# Designing an antibody against VacJ

The target is VacJ from Marinilabiliales: MLNTINRDALIIIPKQPLLDWVNYIYPEAPVTMESLGKHDHGNVYLIPETDHPDDALNYLRKNMELYFETELFDWCTDDKLWPKPLTWELFERWFDYSIQSVVVDMAKGPIMKDEY

The starting antibody Fv, with each chain numbered sequentially: VH: EVQLVESGGGLVQPGGSLRLSCAASGFTLKNYHIHWVRQAPGKGLEWVAYILSRTGVTSYADSVKGRFTISADTSKNTAYLQMNSLRAEDTAVYYCARNLITPYGGRGPYHAFDFAYWGQGTLVTVSS VL: DIQMTQSPSSLSASVGDRVTITCRASQSISNSLAWYQQKPGKAPKLLIYSASTLQSGVPSRFSGSRSGTDFTLTISSLQPEDFATYYCQQAYKTPTTFGQGTKVEIK

Here is the predicted structure of the unmutated complex.
Amino acid sequence: MLNTINRDALIIIPKQPLLDWVNYIYPEAPVTMESLGKHDHGNVYLIPETDHPDDALNYLRKNMELYFETELFDWCTDDKLWPKPLTWELFERWFDYSIQSVVVDMAKGPIMKDEY
Amino acid sequence: EVQLVESGGGLVQPGGSLRLSCAASGFTLKNYHIHWVRQAPGKGLEWVAYILSRTGVTSYADSVKGRFTISADTSKNTAYLQMNSLRAEDTAVYYCARNLITPYGGRGPYHAFDFAYWGQGTLVTVSS
Amino acid sequence: DIQMTQSPSSLSASVGDRVTITCRASQSISNSLAWYQQKPGKAPKLLIYSASTLQSGVPSRFSGSRSGTDFTLTISSLQPEDFATYYCQQAYKTPTTFGQGTKVEIK
């Protein structure tokens, strides 16, 4: 049973510069690309569906600061330790990303949203 | 074992100064957020300041900004709170606290503002 | 600044009772909510971080939950050692702020 949803999937994956920053914050237990795990080393964000790939990228660029901050908060909650300013150039150096326009819900039952 | 021991509290007149110490053992102080949190007699908890000495980053509550200075001597594994221009409303038990680190391999291992370890506190009384 | 409104300010309960304490943030703090226990003359002790995660060594009768900006600490069966004051704290950003506290007393 194939059910598409009216969302695109934004996938954001740490690159070495983000890990270098994490290890600068807490050097006693270094994180490596290997230690992130083979299958679960990036976040997936459901974003509003767009009609064109250029629109999806423009959405990310316009909202980049929100996603950058979400990623940084995941690793260190003290925003005085975050890189500044949060620019698109910095984002591209610190993360790989992809935006997928076909998202198929293969599970039975509704999507549940926890308030986090 | 992780321990934090505060010292330097006492009685001081308004406008006076005190320096509090937070001696750390069982961990390398400079790699962690060290916070000062105070509690006025019979009242709740109020965050005062933090330092992450390896980076030099500090932050202060508005109520103490300009009057208090947090610092550390990493060779002594000790943090300090220099309190100047003291007021009656600064009367409190002052705790130092260290942030929380969660197990490696999960996302979000460094919780800057979750206070996993606390000292016993030192009383500062500001009275004429 | 983010205000944390905690209720009730005090409650009386018996050993074995289920106790619920609530805390409301004045704005979104995501899951960045901690709960502390404090006994007279002692420092606070971290019970729960990230709204629902038990700190190491904390008994499983303690639990936390979130609904939007409302957070709940539950003690499923109150024990004699649980009579204390409880504080919530937003651990989201500086200045990190605490609720006013809830004193849990023996009935």
């Amino acid at each position: 049973m194939l059910n598409t949803i009216n969302r695109d999937a934004l996938i954001i994956i740490p690159k070495q510069p983000l890990l270098d920053w994490v290890n600068y914050i807490y050097p006693e237990a270094p994180v490596t690309m290997e230690s992130l795990g083979k299958h679960d080393h990036g976040n997936v964000y459901l974003i509003p569906e767009t009609d064109h790939p250029d629109d999806a990228l423009n959405y990310l660029r316009k909202n980049m600061e929100l996603y950058f901050e979400t990623e940084l908060f995941d690793w260190c909650t003290d925003d005085k330790l975050w890189p500044k300013p949060l620019t698109w150039e910095l984002f591209e150096r610190w993360f790989d990303y992809s935006i997928q326009s076909v998202v198929v819900d293969m599970a039975k039952g509704p999507i549940m949203k926890d308030e986090y | 074992e992780v321990q934090l021991v505060e010292s330097g509290g006492g009685l001081v007149q308004p406008g006076g100064s005190l320096r509090l110490s937070c001696a750390a053992s069982g961990f390398t102080l400079k790699n962690y957020h060290i916070h000062w949190v105070r509690q006025a007699p019979g009242k709740g908890l109020e965050w005062v300041a933090y330092i992450l000495s390896r980076t030099g980053v500090t932050s202060y509550a508005d109520s103490v900004k300009g009057r208090f200075t947090i610092s550390a001597d990493t060779s002594k594994n000790t943090a300090y709170l220099q309190m100047n221009s003291l007021r009656a409303e600064d009367t409190a038990v002052y705790y130092c606290a260290r942030n929380l680190i969660t197990p490696y391999g999960g996302r979000g291992p460094y919780h800057a503002f979750d206070f996993a370890y606390w000292g016993q506190g030192t009383l500062v009384t500001v009275s004429s | 600044d983010i205000q944390m409104t905690q209720s009730p300010s005090s409650l009386s309960a018996s050993v074995g009772d289920r106790v619920t304490i609530t805390c409301r943030a004045s704005q979104s703090i995501s899951n960045s909510l901690a709960w502390y226990q404090q006994k007279p003359g002692k420092a606070p002790k971290l019970l729960i971080y990230s709204a629902s995660t038990l700190q190491s060594g904390v008994p499983s009768r303690f639990s936390g939950s979130r609904s939007g900006t409302d957070f709940t600490l539950t003690i499923s069966s109150l024990q004699p050692e649980d009579f204390a004051t409880y504080y919530c704290q937003q651990a989201y950003k500086t200045p990190t702020t605490f609720g006013q506290g809830t004193k849990v007393e023996i009935k």

All structures here are computed, and every effect on binding is a prediction drawn from the modelled interface, not a measurement.

1. What does light-chain S32Q do? The serine, in CDR-L1, only grazes the target's F73. The design outperforms the starting antibody in silico and becomes the baseline. Glutamine rests against F73, probably because its longer side chain spans a gap that serine leaves open. Elsewhere, the backbone of heavy-chain T58 loses a hydrogen bond to the target's K80.

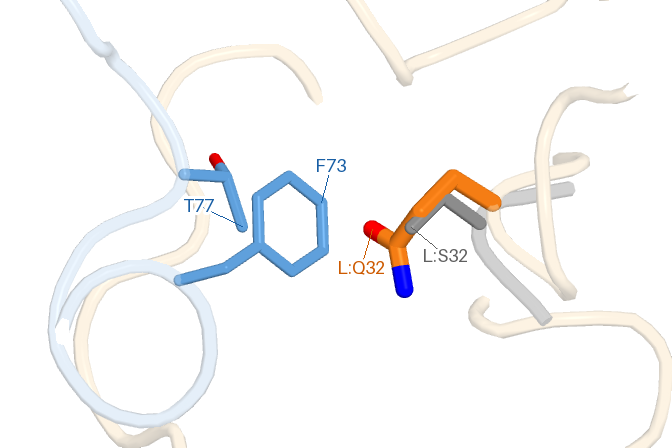
Light-chain S32Q beside target F73 and T77, with the old side chain gray, the new one orange and target residues blue. These views use one predicted model apiece and draw its polar contacts as dashes; only those that persist from model to model count as bonds in the text.

2. How do heavy-chain R54Y and light-chain Q32Y fare together? R54, in CDR-H2, lies against the target's P27, and Q32 against F73. In silico, the pair underperforms badly and is dropped. The model cannot place the antibody reliably, so there are no new contacts to read. A rigid ring may fit poorly where a flexible side chain sat, but either swap could be responsible.

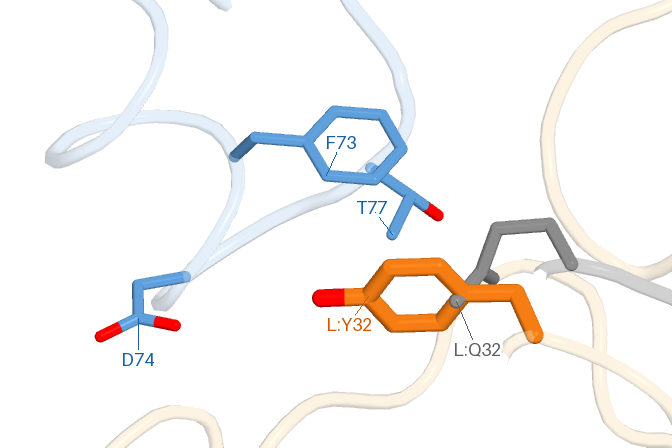
Light-chain Q32Y with target F73, D74 and T77.

3. What happens with heavy-chain F113Y? This CDR-H3 phenylalanine sits against the target's D78. The design underperforms the baseline in silico, so phenylalanine stays. Tyrosine keeps the contact and adds a hydrogen bond to D78, which leaves the result unexplained by contacts alone. Perhaps burying the hydroxyl costs more than the bond returns.

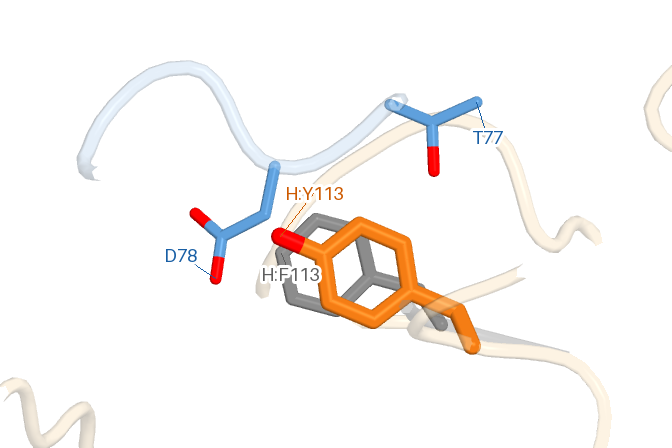
Heavy-chain F113Y with target T77 and D78.

4. What about heavy-chain P109I with light-chain T94D? P109, in CDR-H3, leans on the target's W75, while T94, in CDR-L3, has no lasting target contact. Together they outperform the baseline in silico, and both carry forward. D94 forms a salt bridge with the target's K80, whereas I109 just brushes D74 and W75. Heavy-chain R54 gains hydrogen bonds to the target backbone at Y24 and I25, and CDR-H3 trades a backbone bond with D74 for one with T77. The charge pair or a resettled loop could be helping, but the swaps cannot be credited separately.

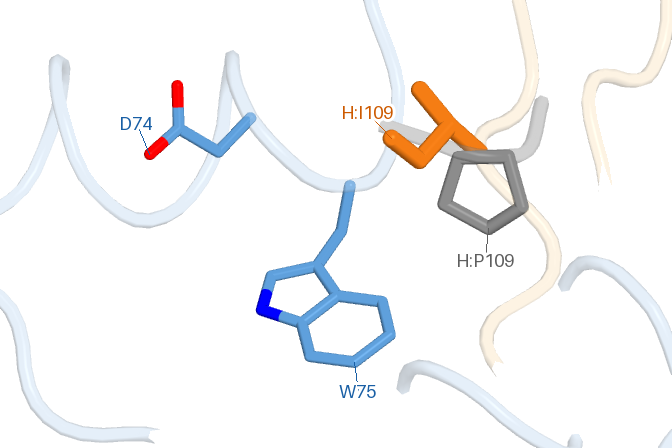
Heavy-chain P109I with target D74 and W75.

5. How does heavy-chain Y110I compare? The CDR-H3 tyrosine nestles against the target's I25, Y26 and C76, while its backbone hydrogen-bonds to that of W75 and T77. Isoleucine outperforms it in silico and joins the baseline. All those contacts persist, so they do not explain the gain, though a compact side chain may fit this hydrophobic patch more comfortably. In CDR-H2, S59 now meets the target's K80, while R54 loses its bond to I25 and T55 its contact with Y24.

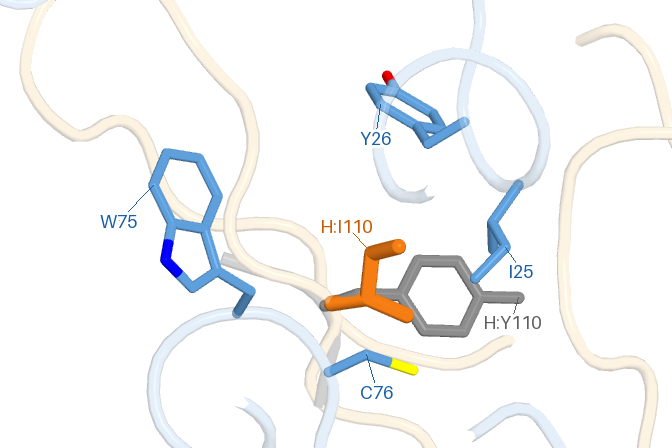
Heavy-chain Y110I among target I25, Y26, W75 and C76.

6. What comes of heavy-chain L52I plus light-chain S30R? L52, in CDR-H2, touches the target's L81, and S30, in CDR-L1, skims Y116. This design underperforms by a wide margin in silico, and neither swap is kept. No dependable binding pose emerges. Isoleucine's branch near the backbone might crowd the loop, or arginine might be hard to accommodate, but the cause is unresolved.

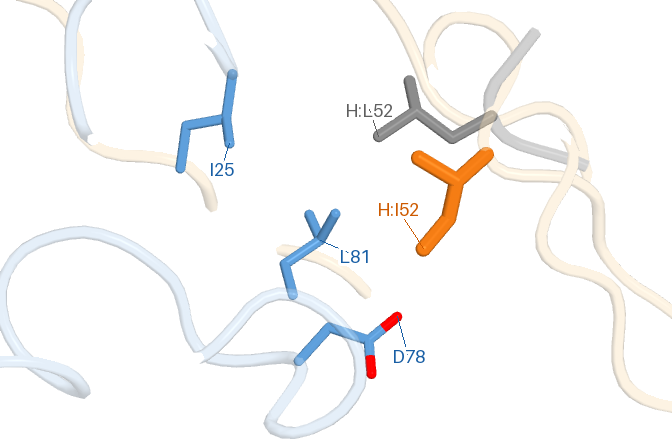
Heavy-chain L52I with target I25, D78 and L81.

7. What does heavy-chain G108P change? The CDR-H3 glycine makes only glancing contact with the target's A29. In silico, the design outperforms the baseline and replaces it. Proline settles against the target's Y26 and V31, likely filling a hydrophobic space that glycine, with no side chain, leaves empty.

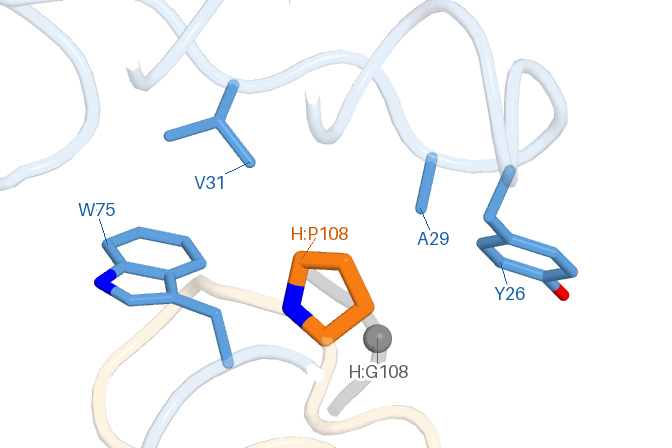
Heavy-chain G108P with target Y26, A29, V31 and W75.

8. Does light-chain S30Y make a difference? In the current baseline, this serine has no consistent contact with the target. The design comes out about level in silico, and serine stays. Tyrosine finds no steady partner either, suggesting that this position lies too far to the edge for a ring to contribute.

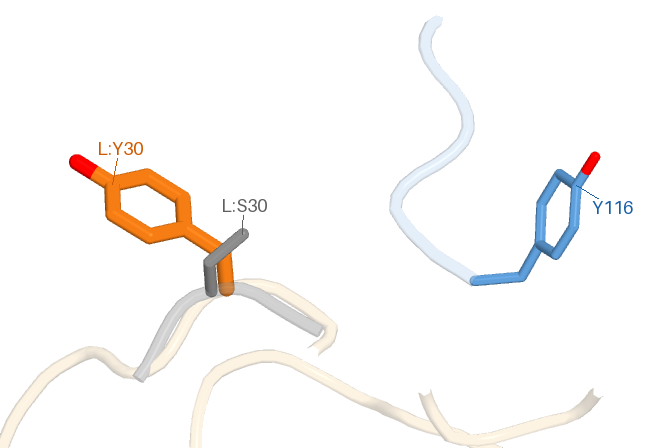
Light-chain S30Y and target Y116.

9. Where do heavy-chain Y50I and I110Y lead? Y50, in CDR-H2, hydrogen-bonds to the target's D78, and I110 sits on the I25, Y26 and C76 patch. The combination underperforms severely in silico and is set aside. The antibody adopts a different pose, with I50 scarcely reaching T77, and Y110 lying against T70 and F73 and hydrogen-bonding to T70. Earlier designs held their pose with Y110, so losing the D78 bond is a plausible cause. However, tyrosine could also fit differently now that P108 is nearby.

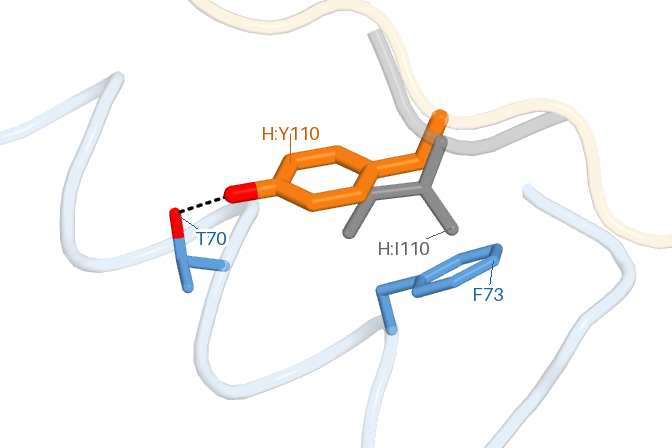
Heavy-chain I110Y with target T70 and F73, the old binder laid onto the new pose.

10. What is the effect of heavy-chain P108Y? The proline contacts the target's Y26 and V31. In silico the two versions perform much alike, so the baseline keeps proline. Tyrosine retains those contacts, reaches V22 and A29, and hydrogen-bonds to the backbone of V22 and Y26. Heavy-chain R107 gains contact with D74, but I110 loses Y26, which may offset the additions. Covering Y26 and V31 seems to matter more than which ring does it.

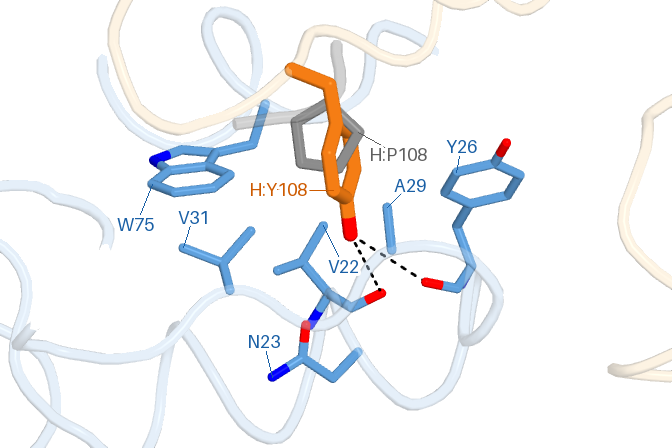
Heavy-chain P108Y with target V22, N23, Y26, A29, V31 and W75.

11. How do heavy-chain T55A and light-chain D94E play out? T55, in CDR-H2, now touches the target's Y24 and L81, and D94 has its salt bridge to K80. The design roughly matches the baseline in silico and is not carried forward. Alanine keeps only faint contact with Y24 and L81. Glutamate lies against K80 without the salt bridge, close to the like-charged D78. Neither original interaction looks essential, unless the swaps mask each other.

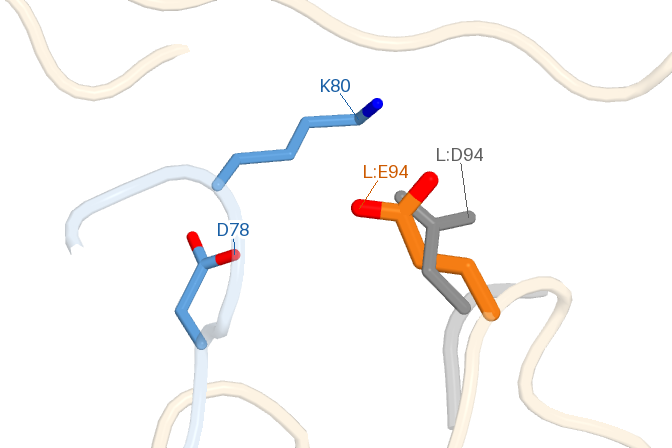
Light-chain D94E with target D78 and K80.

12. What follows from heavy-chain I101K? This CDR-H3 isoleucine rests on the target's Y26. Lysine underperforms dramatically in silico, leaving the baseline as it is. The prediction yields no trustworthy pose. Since this is a lone swap, the position clearly matters to the model, probably because a charge is costly to bury where a nonpolar side chain covered the ring.

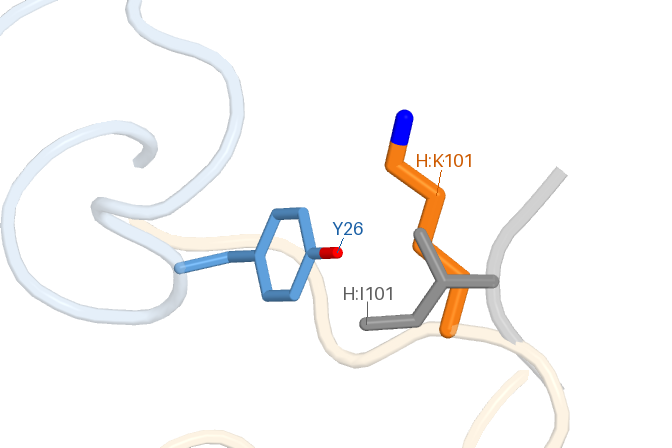
Heavy-chain I101K with target Y26, the variant laid onto the earlier design's pose.

13. What do heavy-chain Y50K and G105Y bring? Y50 hydrogen-bonds to the target's D78, while G105, in CDR-H3, makes no regular target contact. The in silico result is essentially a tie, and the baseline stands. K50 forms a salt bridge with D78, and Y105 engages nothing steadily. Heavy-chain H33 also closes on D78, though light-chain D94 now sits near that like charge. Lysine appears able to stand in for tyrosine, consistent with position 50 needing a polar partner for D78.

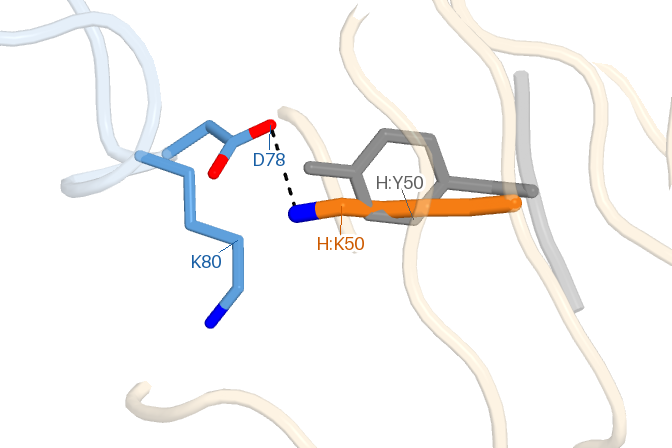
Heavy-chain Y50K with target D78 and K80.

14. And heavy-chain L52H with G105R? L52 lies against the target's L81, and G105 remains without a partner. The pair outperforms the baseline in silico, and both swaps are kept. H52 retains L81, touches I25 and hydrogen-bonds to its backbone. R105 lies along the target's D40, forms a salt bridge with it, and hydrogen-bonds to N43 and the backbone of D40 and G42. Heavy-chain H33 gains contact with D78, while T55 loses L81. Arginine's reach and charge plausibly suit this acidic loop, but histidine may share the credit.

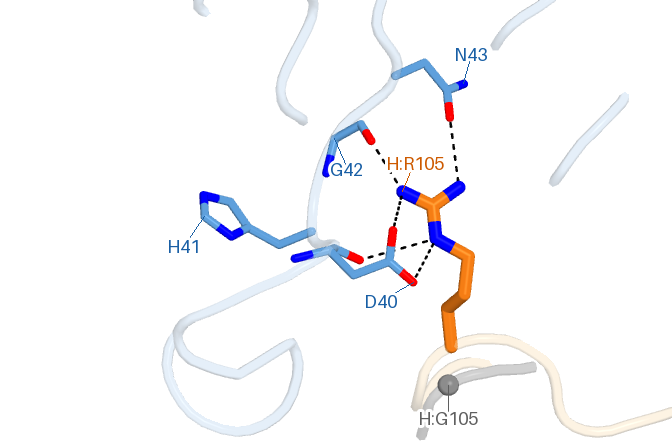
Heavy-chain G105R with target D40, H41, G42 and N43.

That last design is the best overall. It far outperforms the start in silico and has a confidently predicted interface. It carries heavy-chain L52H, G105R, G108P, P109I and Y110I, plus light-chain S32Q and T94D.

Its sequence is: VH: EVQLVESGGGLVQPGGSLRLSCAASGFTLKNYHIHWVRQAPGKGLEWVAYIHSRTGVTSYADSVKGRFTISADTSKNTAYLQMNSLRAEDTAVYYCARNLITPYRGRPIIHAFDFAYWGQGTLVTVSS VL: DIQMTQSPSSLSASVGDRVTITCRASQSISNQLAWYQQKPGKAPKLLIYSASTLQSGVPSRFSGSRSGTDFTLTISSLQPEDFATYYCQQAYKDPTTFGQGTKVEIK

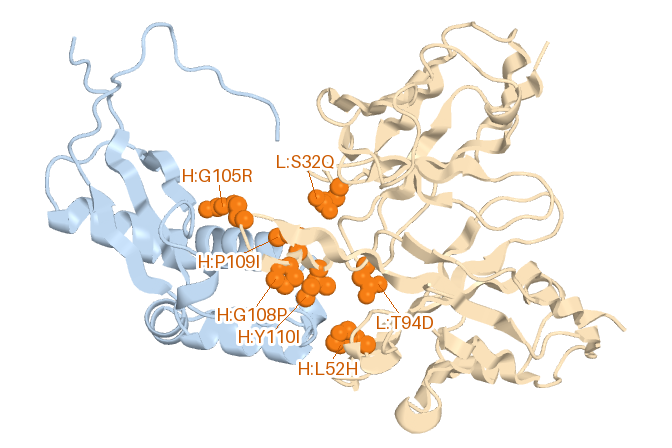
The final complex, with the target pale blue, the binder pale orange and side chains that differ from the start as orange spheres.

So what does VacJ want from a binder? The predictions favor nonpolar cover for its I25, Y26, V31 and C76, supplied by heavy-chain I101, a proline or tyrosine at 108, and I110, whose backbone also pairs with target W75 and T77. Light-chain Q32 supplies the reach to meet target F73.

Around that core, they favor polar or charged partners for the target's acids: heavy-chain N31 and Y32 for E28, H33 and a tyrosine or lysine at 50 for D78, and R107 for D74. Heavy-chain R105 at target D40, heavy-chain H52 at I25 and light-chain D94 at K80 also belong to the best design, although each arrived with a second swap.

The clearest things to avoid are lysine at heavy-chain 101 and tyrosine at heavy-chain 113. Heavy-chain R54Y with light-chain Q32Y, heavy-chain L52I with light-chain S30R, and heavy-chain Y50I with I110Y are strongly disfavored as pairs. Extra bulk that reaches nothing, as with tyrosine at light-chain 30, brings no predicted benefit.